Minibinder mutations against a Pseudomonas methyltransferase

The target is a SAM-dependent methyltransferase from Pseudomonas: MTPVILSRKLTTSLPKIEAEKLCSEFSLWKDDGIGPGDFFGKDTAFARPPEVVRMGIRKVHLETPDVQDLWNAMLEAGKNNPLKFTSDKILVYGSLADLEHAPYLLLTILEPGHDQMEDPYVVRSLGVFYESERQQIGKFFPAGHWMTYGFPGTTD
The binder is a 79-residue minibinder, which starts as: SLMSDITYFYWKAFVKITEAKSLEELKEVVEKIKKETKEFEKELKEAGASEEEKKLVKKFNKILAKEVKEQKEKLKKLQ

Co-folded model of the target and the binder:
């Protein structure tokens, strides 16, 4: 099961039930490696600036009520191009590949996603935030044994 | 699961420590965490926590204690 960790921001801003659902759905999405599903659509890396690109953080569009009918219609029509599954609610995340079992860090949710992604200040701030959160998470699991004991978003 | 509950409890406690903005706030956070941890450990005993679960709790308590020291030092420099 792909391990998933919430940033401090998502931990404080999401009720436990929503946090657990987000983590479990994300873990299943990464485990299955399938195209657009019920919850996740377009998934891309940042294209700029270079310092953010080097961090390897990504953005994935989340299904919202606004787009649900459209996404369902595309799936029913047999369309499987994930780049067409867009929304204005965007989850920013990264892989902590240097930790045991390479857990994913769910960093923040941007809404309105498109406006915020076009703001260079926002994008640079995401880079700073990602590095800060990596350091804090590294303190929380220094031994890398957290996979054995379960994480937020693992199966209940 | 009990493992998931343990991990979530201690992550939230860790978050509260790192977000304390003054030595006074940190002291209040630590006192609240100590009380909550005692209650949580009692619940784990009543739930029949395994040896692995008990080891995880001990590891997390050490991590919290270390972070309290680090946050305290950080806040002293800001005052």
């Amino acid at each position: 099961m792909t391990p998933v960790i919430l940033s401090r921001k998502l931990t404080t801003s999401l009720p436990k039930i929503e946090a657990e659902k987000l983590c479990s759905e994300f873990s299943l999405w990464k485990d299955d490696g399938i195209g657009p599903g019920d919850f996740f659509g377009k998934d891309t890396a940042f294209a700029r600036p270079p310092e953010v690109v080097r961090m390897g953080i990504r953005k994935v569009h989340l299904e919202t009520p606004d787009v649900q009918d459209l996404w369902n219609a595309m799936l029913e029509a047999g369309k499987n191009n994930p780049l067409k599954f867009t929304s204005d609610k965007i989850l920013v995340y990264g892989s902590l590949a240097d930790l045991e079992h390479a857990p994913y860090l769910l960093l923040t949710i941007l809404e309105p996603g498109h406006d915020q992604m076009e703001d260079p200040y926002v994008v640079r701030s995401l880079g700073v935030f990602y590095e800060s959160e990596r350091q804090q998470i590294g303190k929380f699991f220094p031994a890398g044994h957290w996979m054995t004991y379960g994480f937020p978003g693992t199966t209940d | 699961s009990l493992m998931s509950d343990i991990t979530y409890f201690y992550w939230k406690a860790f978050v509260k420590i790192t977000e304390a903005k003054s030595l006074e706030e940190l002291k209040e956070v630590v006192e609240k965490i100590k009380k909550e941890t005692k209650e949580f450990e009692k619940e784990l005993k009543e739930a029949g926590a395994s040896e692995e679960e008990k080891k995880l709790v001990k590891k997390f308590n050490k991590i919290l204690a270390k972070e309290v020291k680090e946050q305290k030092e950080k806040l002293k420099k800001l005052q």
Structures and binding outcomes alike are computed from models here, and none of them has been tested at the bench.

Do F14T and E52L, made together, tend to improve or spoil binding to the target? They are predicted to spoil it, by a large margin, so the starting sequence remains the working design. F14, on the binder's helix 1, lies against the target's Q136, K139 and F140. E52, on helix 3, has no steady target contact. The model finds no reliable placement for either new residue. Threonine is small and has no ring to offer F140, which may be part of the problem, but the pair can't be separated.

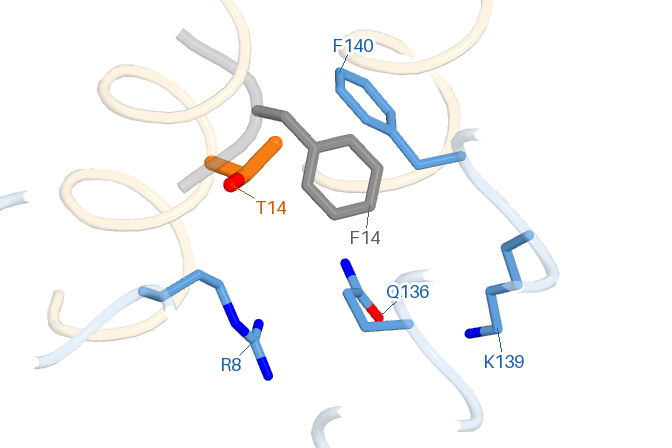
Close-up of F14T near the target's R8, Q136, K139 and F140, with the old side chain in gray, the new one in orange and the target's residues in blue. Dashes in these pictures mark polar contacts in a single prediction; a bond that most other predictions lack is treated as absent in the text.

Say we engineer F60H and I63L into the binder. Gain, loss, or no real change in binding? A loss is predicted, and the working design stays as it was. Both residues sit on helix 3, where F60 rests against the target's F140 and I63 against F140 and P142. The new side chains have no dependable modelled position. Histidine is more polar than phenylalanine, so it probably suits this greasy patch less; I63L is a milder swap, but its share is unknown.

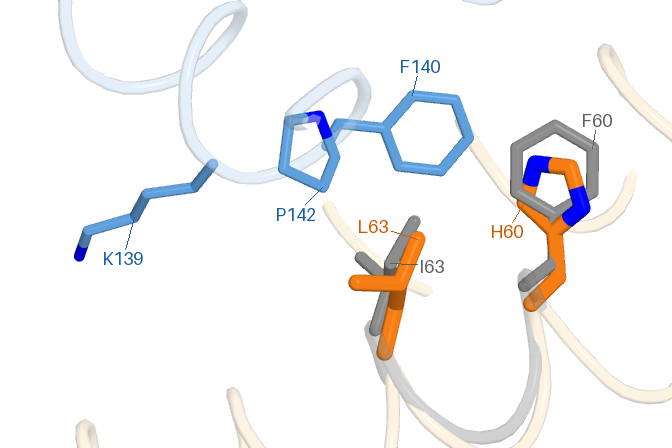
Close-up of F60H and I63L beside the target's K139, F140 and P142.

How does the pairing of E52F with E70K look for binding? Poor: binding is predicted to deteriorate badly, and neither mutation is kept. On helix 3, E70 forms a salt bridge with the target's K139, while E52 touches nothing steadily. The variant's pose is too uncertain to read new contacts from. Still, E70K sets a positive charge where a negative one had met a lysine, and repulsion is a likely contributor.

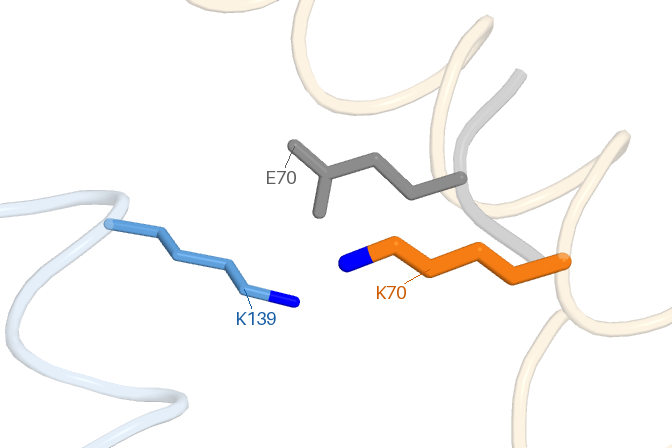
Close-up of E70K and the target's K139.

How does the F14Y mutation, on its own, alter the interaction between binder and target? It leaves the predicted interaction about unaltered, and the working design keeps F14. Y14 still lies against the target's Q136 and F140 and adds hydrogen bonds to Q136, to both its side chain and its backbone, but the contact with K139 goes. The ring is retained, and the new polar contacts seem to bring no net benefit.

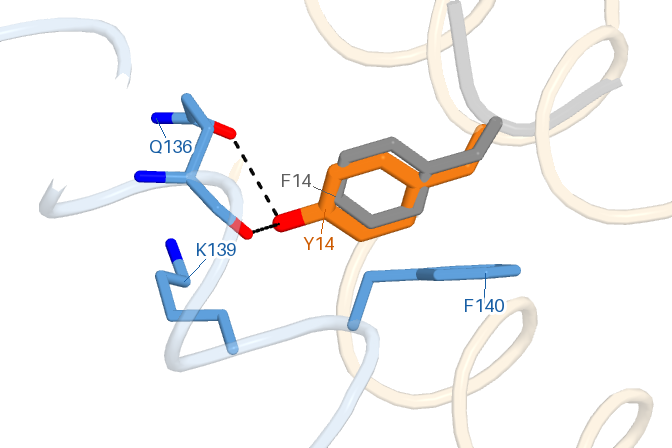
Close-up of F14Y with the target's Q136, K139 and F140.

Is the S4R variant predicted to be the better binder here? No, it is predicted to be comparable, and S4 stays. Near the start of helix 1, S4 makes only slight contact with the target's Y149, F151, P152 and D156. R4 settles against P152, and the binder's W11 picks up F141. Arginine's greater length gives it more to touch with, yet the contacts don't explain why this adds nothing.

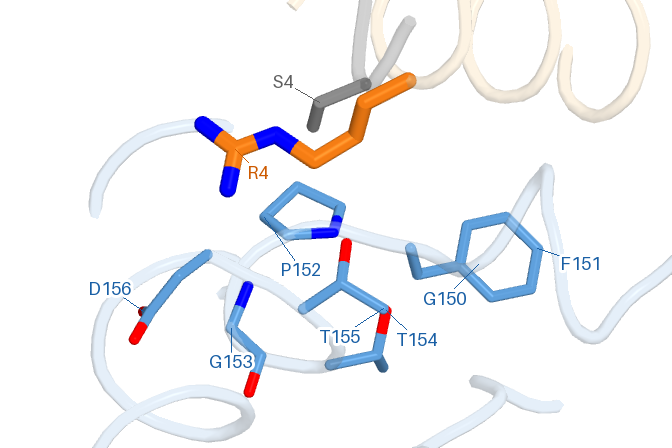
Close-up of S4R among the target's G150, F151, P152, G153, T154, T155 and D156.

Does the variant with E67D and E70I retain, exceed, or fall short of the binding of the working design? It is predicted to fall far short, so both glutamates stay. Each forms a salt bridge with the target's K139 from helix 3. E70I removes one negative charge outright; E67D keeps its charge on a shorter side chain. Weaker pairing with K139 is a reasonable inference, though the new pose is not trustworthy enough to show it.

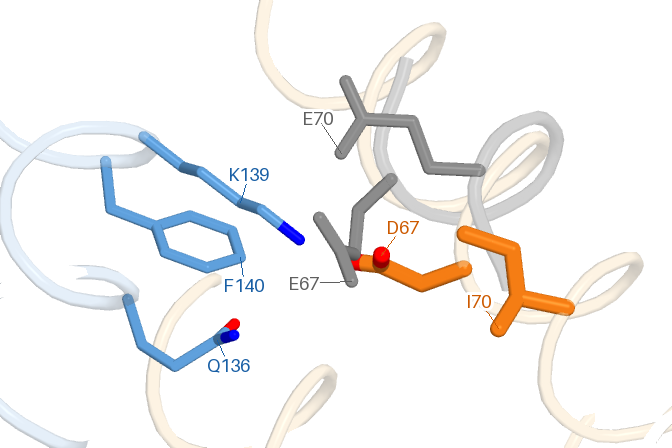
Close-up of E67D and E70I near the target's Q136, K139 and F140.

Do M3P and K35E together tend to improve or spoil binding? They are predicted to improve it, and both are carried into the working design. M3, at the start of helix 1, only grazes the target's Y149, whereas P3 rests firmly against it. K35, on helix 2, has no steady target contact before or after the change. Elsewhere, S1 and S4 gain hydrogen bonds to T155, while D5 loses its salt bridge with the target's K16. The contacts don't show which mutation matters more.

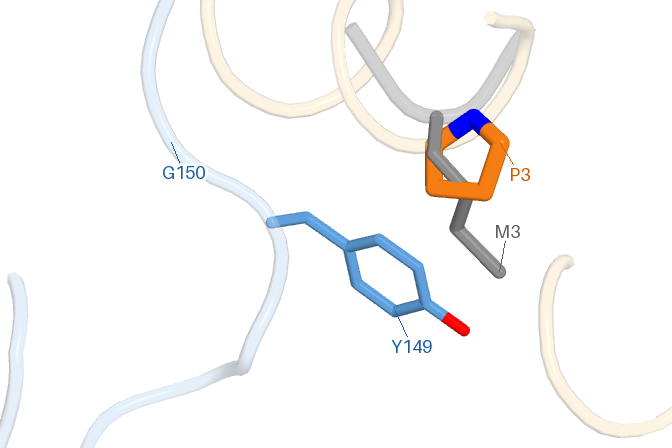
Close-up of M3P with the target's Y149 and G150.

Say E19K and F60T go into the binder. Gain, loss, or no real change? A large loss is predicted, and neither is kept. E19, on helix 1, lightly touches the target's R8 and T12; F60, on helix 3, rests against F140. Neither replacement has a clear modelled placement. Lysine brings a positive charge near R8, and threonine gives up a ring beside F140, so either or both could be at fault.

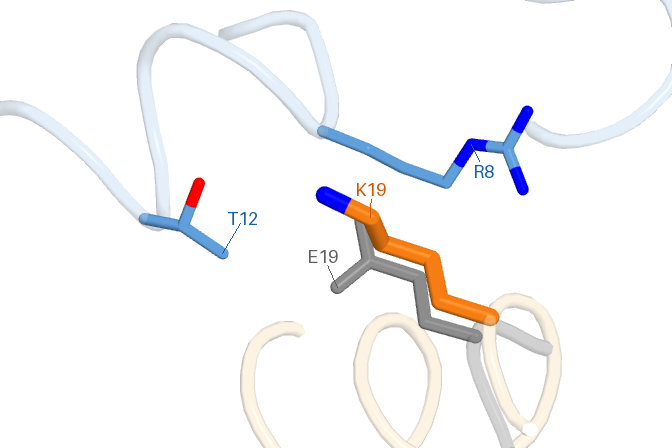
Close-up of E19K near the target's R8 and T12.

How do Y10S and K59M look for binding? Promising: binding is predicted to improve, and both join the working design. On helix 1, S10 still rests against the target's F140, as Y10 did. On helix 3, K59 had only brushed H145, while M59 lies against both P142 and H145. Methionine's greasy, uncharged chain plausibly suits that spot better. The gain comes despite S1 losing its hydrogen bond to T155 and F14 its contact with K139.

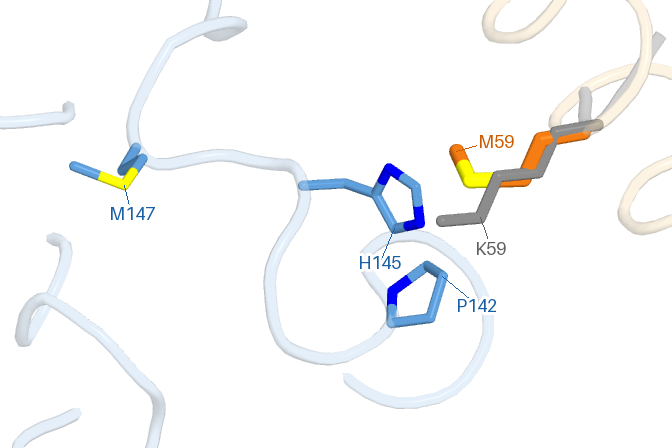
Close-up of K59M beside the target's P142, H145 and M147.

How do W11F and T18D alter the interaction between binder and target? The interaction is predicted to be greatly diminished, and the working design is unchanged. W11, on helix 1, lies against the target's R8, T11, I137, F140 and F151, with hydrogen bonds to T11 and to the backbone of L6. Further along the helix, T18 hydrogen-bonds to R8. The new pose is unclear, but phenylalanine is smaller and its side chain can't replace those hydrogen bonds. The effect of T18D isn't isolated.

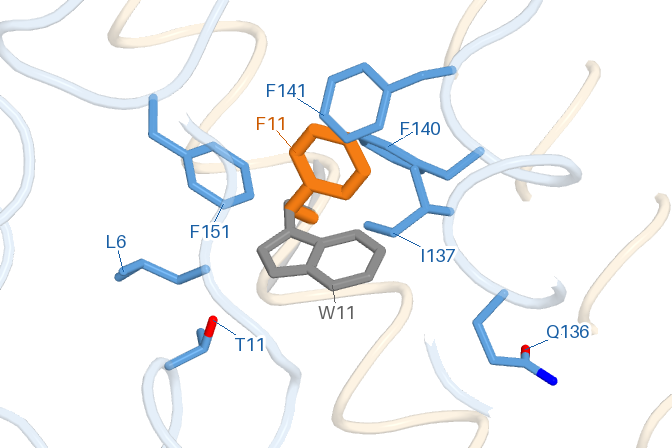
Close-up of W11F, laid onto the earlier design's pose, with the target's L6, T11, Q136, I137, F140, F141 and F151.

Is the variant with P3M and S10Y, which restores two starting residues, predicted to be the better binder? No, it is predicted to be comparable, and P3 and S10 stay. M3 touches the target's T148 as well as Y149, and Y10 rests against F140 just as S10 does. Together these reversals cost little, which hints that the earlier gains lean on K35E and K59M, though opposing effects could be cancelling out.

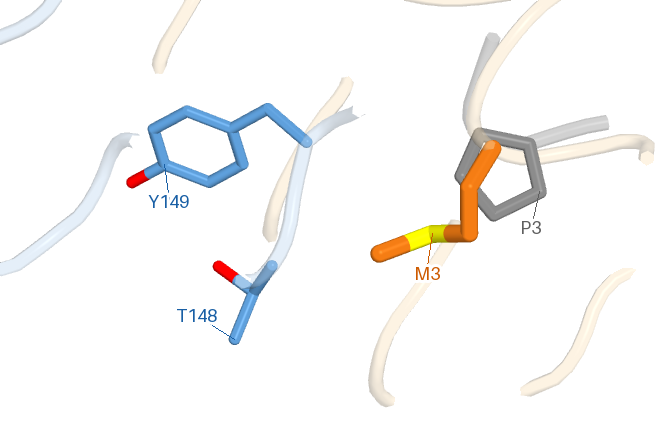
Close-up of P3M with the target's T148 and Y149.

Does the V15A variant retain, exceed, or fall short of the binding of the working design? It is predicted to exceed it, and A15 is carried forward. On helix 1, V15 lies against the target's R8 and T11; A15 keeps only R8. Meanwhile D5 regains its salt bridge with the target's K16, though it also sits near the like-charged E20, and W11 reaches Q136. The smaller side chain may let the helix settle better. As the only mutation made, it accounts for the predicted gain.

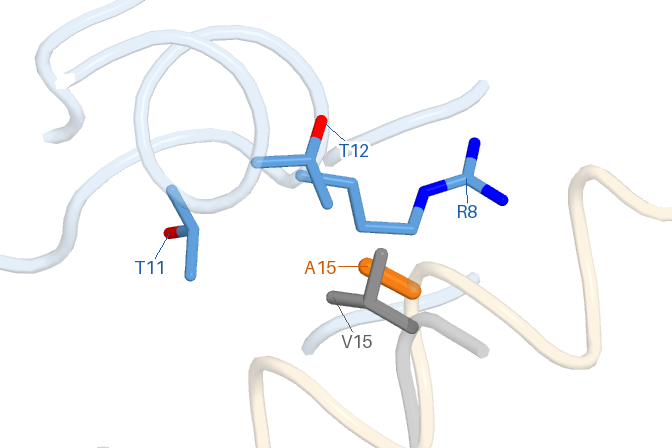
Close-up of V15A near the target's R8, T11 and T12.

Do Y8W and F14R tend to improve or spoil binding? They are predicted to spoil it severely, and neither is kept. Y8, on helix 1, rests against the target's K16 and P152, and F14 against Q136 and F140. The modelled pose is unreliable for both replacements. F14R trades a greasy ring for a positive charge in a region that also holds K139, a likely drawback, but Y8W may contribute too.

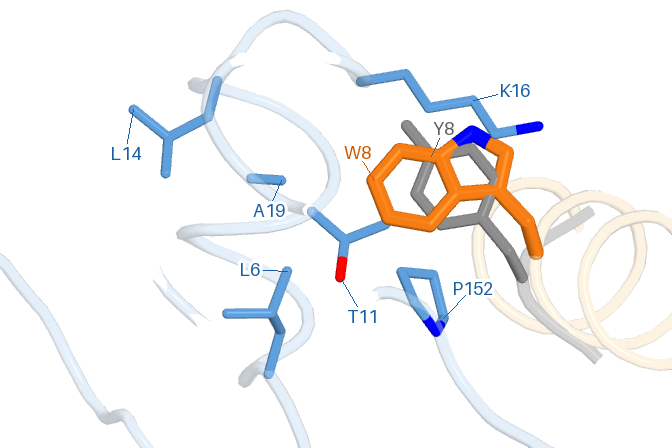
Close-up of Y8W with the target's L6, T11, L14, K16, A19 and P152.

Say we engineer K16V into the binder. Gain, loss, or no real change? No real change is predicted, and the binder keeps its K16. On helix 1, this lysine makes only glancing contact with the target's T12, and V16 does the same. With so little contact at stake, the flat result is unsurprising.

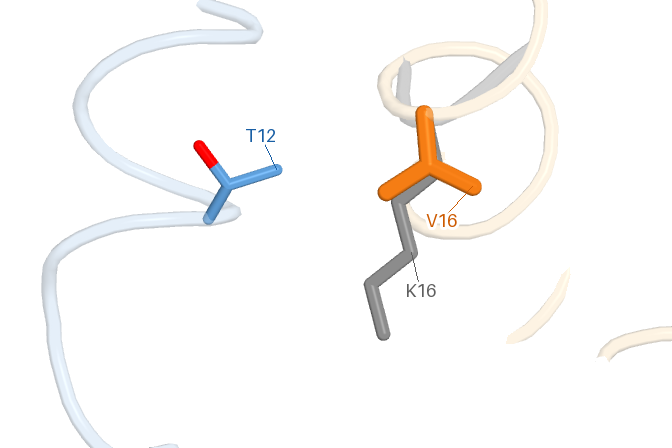
Close-up of K16V near the target's T12.

How do S4L and F14W look for binding? Unremarkable: binding is predicted to stay about the same, and S4 and F14 remain. S4 now hydrogen-bonds to the backbone of the target's G150; L4 gives that up and lies against G150 and T154. W14 keeps F140, touches K139 and hydrogen-bonds to Q136. Tryptophan preserves an aromatic ring at position 14, which may help to hold binding level.

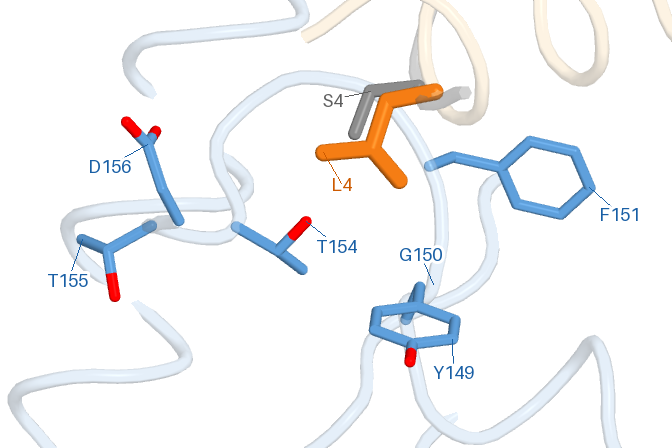
Close-up of S4L among the target's Y149, G150, F151, T154, T155 and D156.

How do L56I and F60E alter the interaction between binder and target? It is predicted to be greatly diminished, and both originals stay. On helix 3, L56 rests against the target's Y149 and F60 against F140; I56 and E60 hold no steady contact. The whole pose shifts, and P3, W11 and F14 lose contacts with Y149, F151 and Q136 respectively. Swapping a greasy ring for a charge beside F140 is a plausible cause, though L56I came with it.

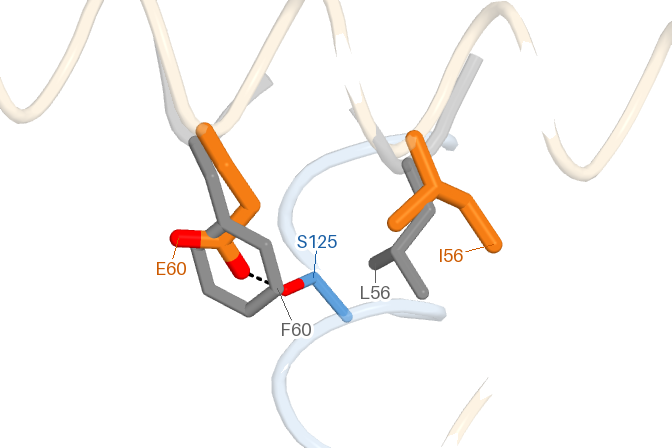
Close-up of F60E and L56I near the target's S125, with the old binder laid onto the new pose.

Is the variant with T7Y and F14V predicted to be the better binder? No, it is predicted to be worse, and T7 and F14 are retained. T7, on helix 1, touches the target's F141 and hydrogen-bonds to the backbone of Y149. Y7 spreads over F140, F141 and Y149 but loses that hydrogen bond. V14 still meets Q136 and F140, without a ring, and E67 gains a hydrogen bond to Q136. More contact evidently doesn't guarantee a better prediction.

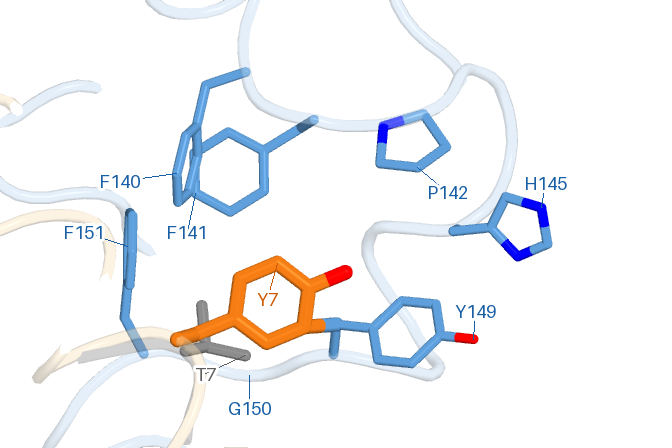
Close-up of T7Y with the target's F140, F141, P142, H145, Y149, G150 and F151.

Does the variant with S1E and M59R retain, exceed, or fall short of the binding of the working design? It is predicted to fall short, and neither mutation is kept. S1, in the loop before helix 1, hydrogen-bonds to the target's D156; E1 has no steady contact, perhaps because two acids repel. R59, on helix 3, gains a hydrogen bond to H145, so its contacts alone don't explain the loss.

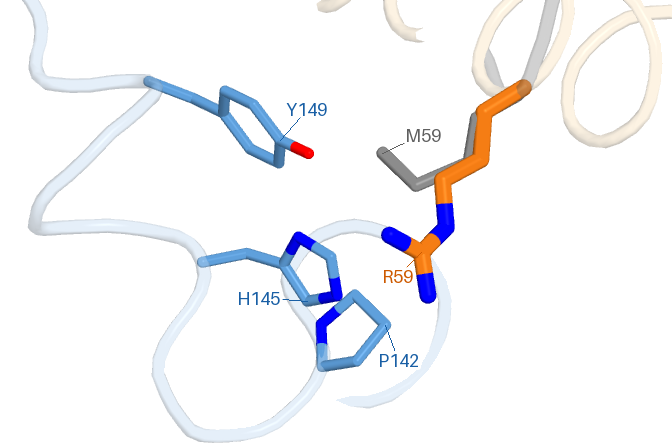
Close-up of M59R near the target's P142, H145 and Y149.

The best design overall carries M3P, Y10S, V15A, K35E and K59M, and is predicted to bind far better than the start: SLPSDITYFSWKAFAKITEAKSLEELKEVVEKIKEETKEFEKELKEAGASEEEKKLVKMFNKILAKEVKEQKEKLKKLQ

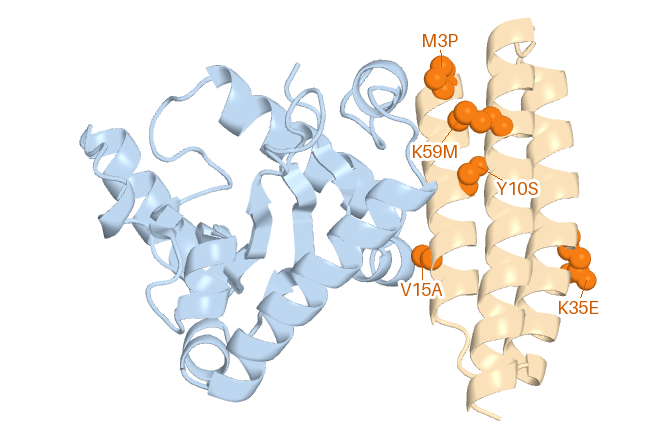
The whole final complex, with the target in pale blue, the binder in pale orange and the side chains that differ from the start as orange spheres.

What, then, does this target want from a binder? The predictions favor an aromatic side chain at position 14, facing the target's Q136 and F140: tyrosine and tryptophan hold level, while the variants with threonine, valine or arginine fall behind, each alongside another mutation. W11 has the broadest set of contacts, and the one variant that replaces it does far worse, though T18D came too. On helix 3, F60 looks best left greasy and aromatic against F140, since histidine, threonine and glutamate all appear in losing pairs. E67 and E70 should stay acidic and full length to meet K139; avoid lysine or a neutral residue at position 70. A small residue at position 15 is the clearest single improvement. Methionine at position 59 is favored over lysine or arginine, with less certainty because its partners changed too. Positions 3, 10 and 16 appear tolerant, and S4 accepts arginine or leucine without much change. Finally, K35E belongs to a winning pair without touching the target, so its role remains open.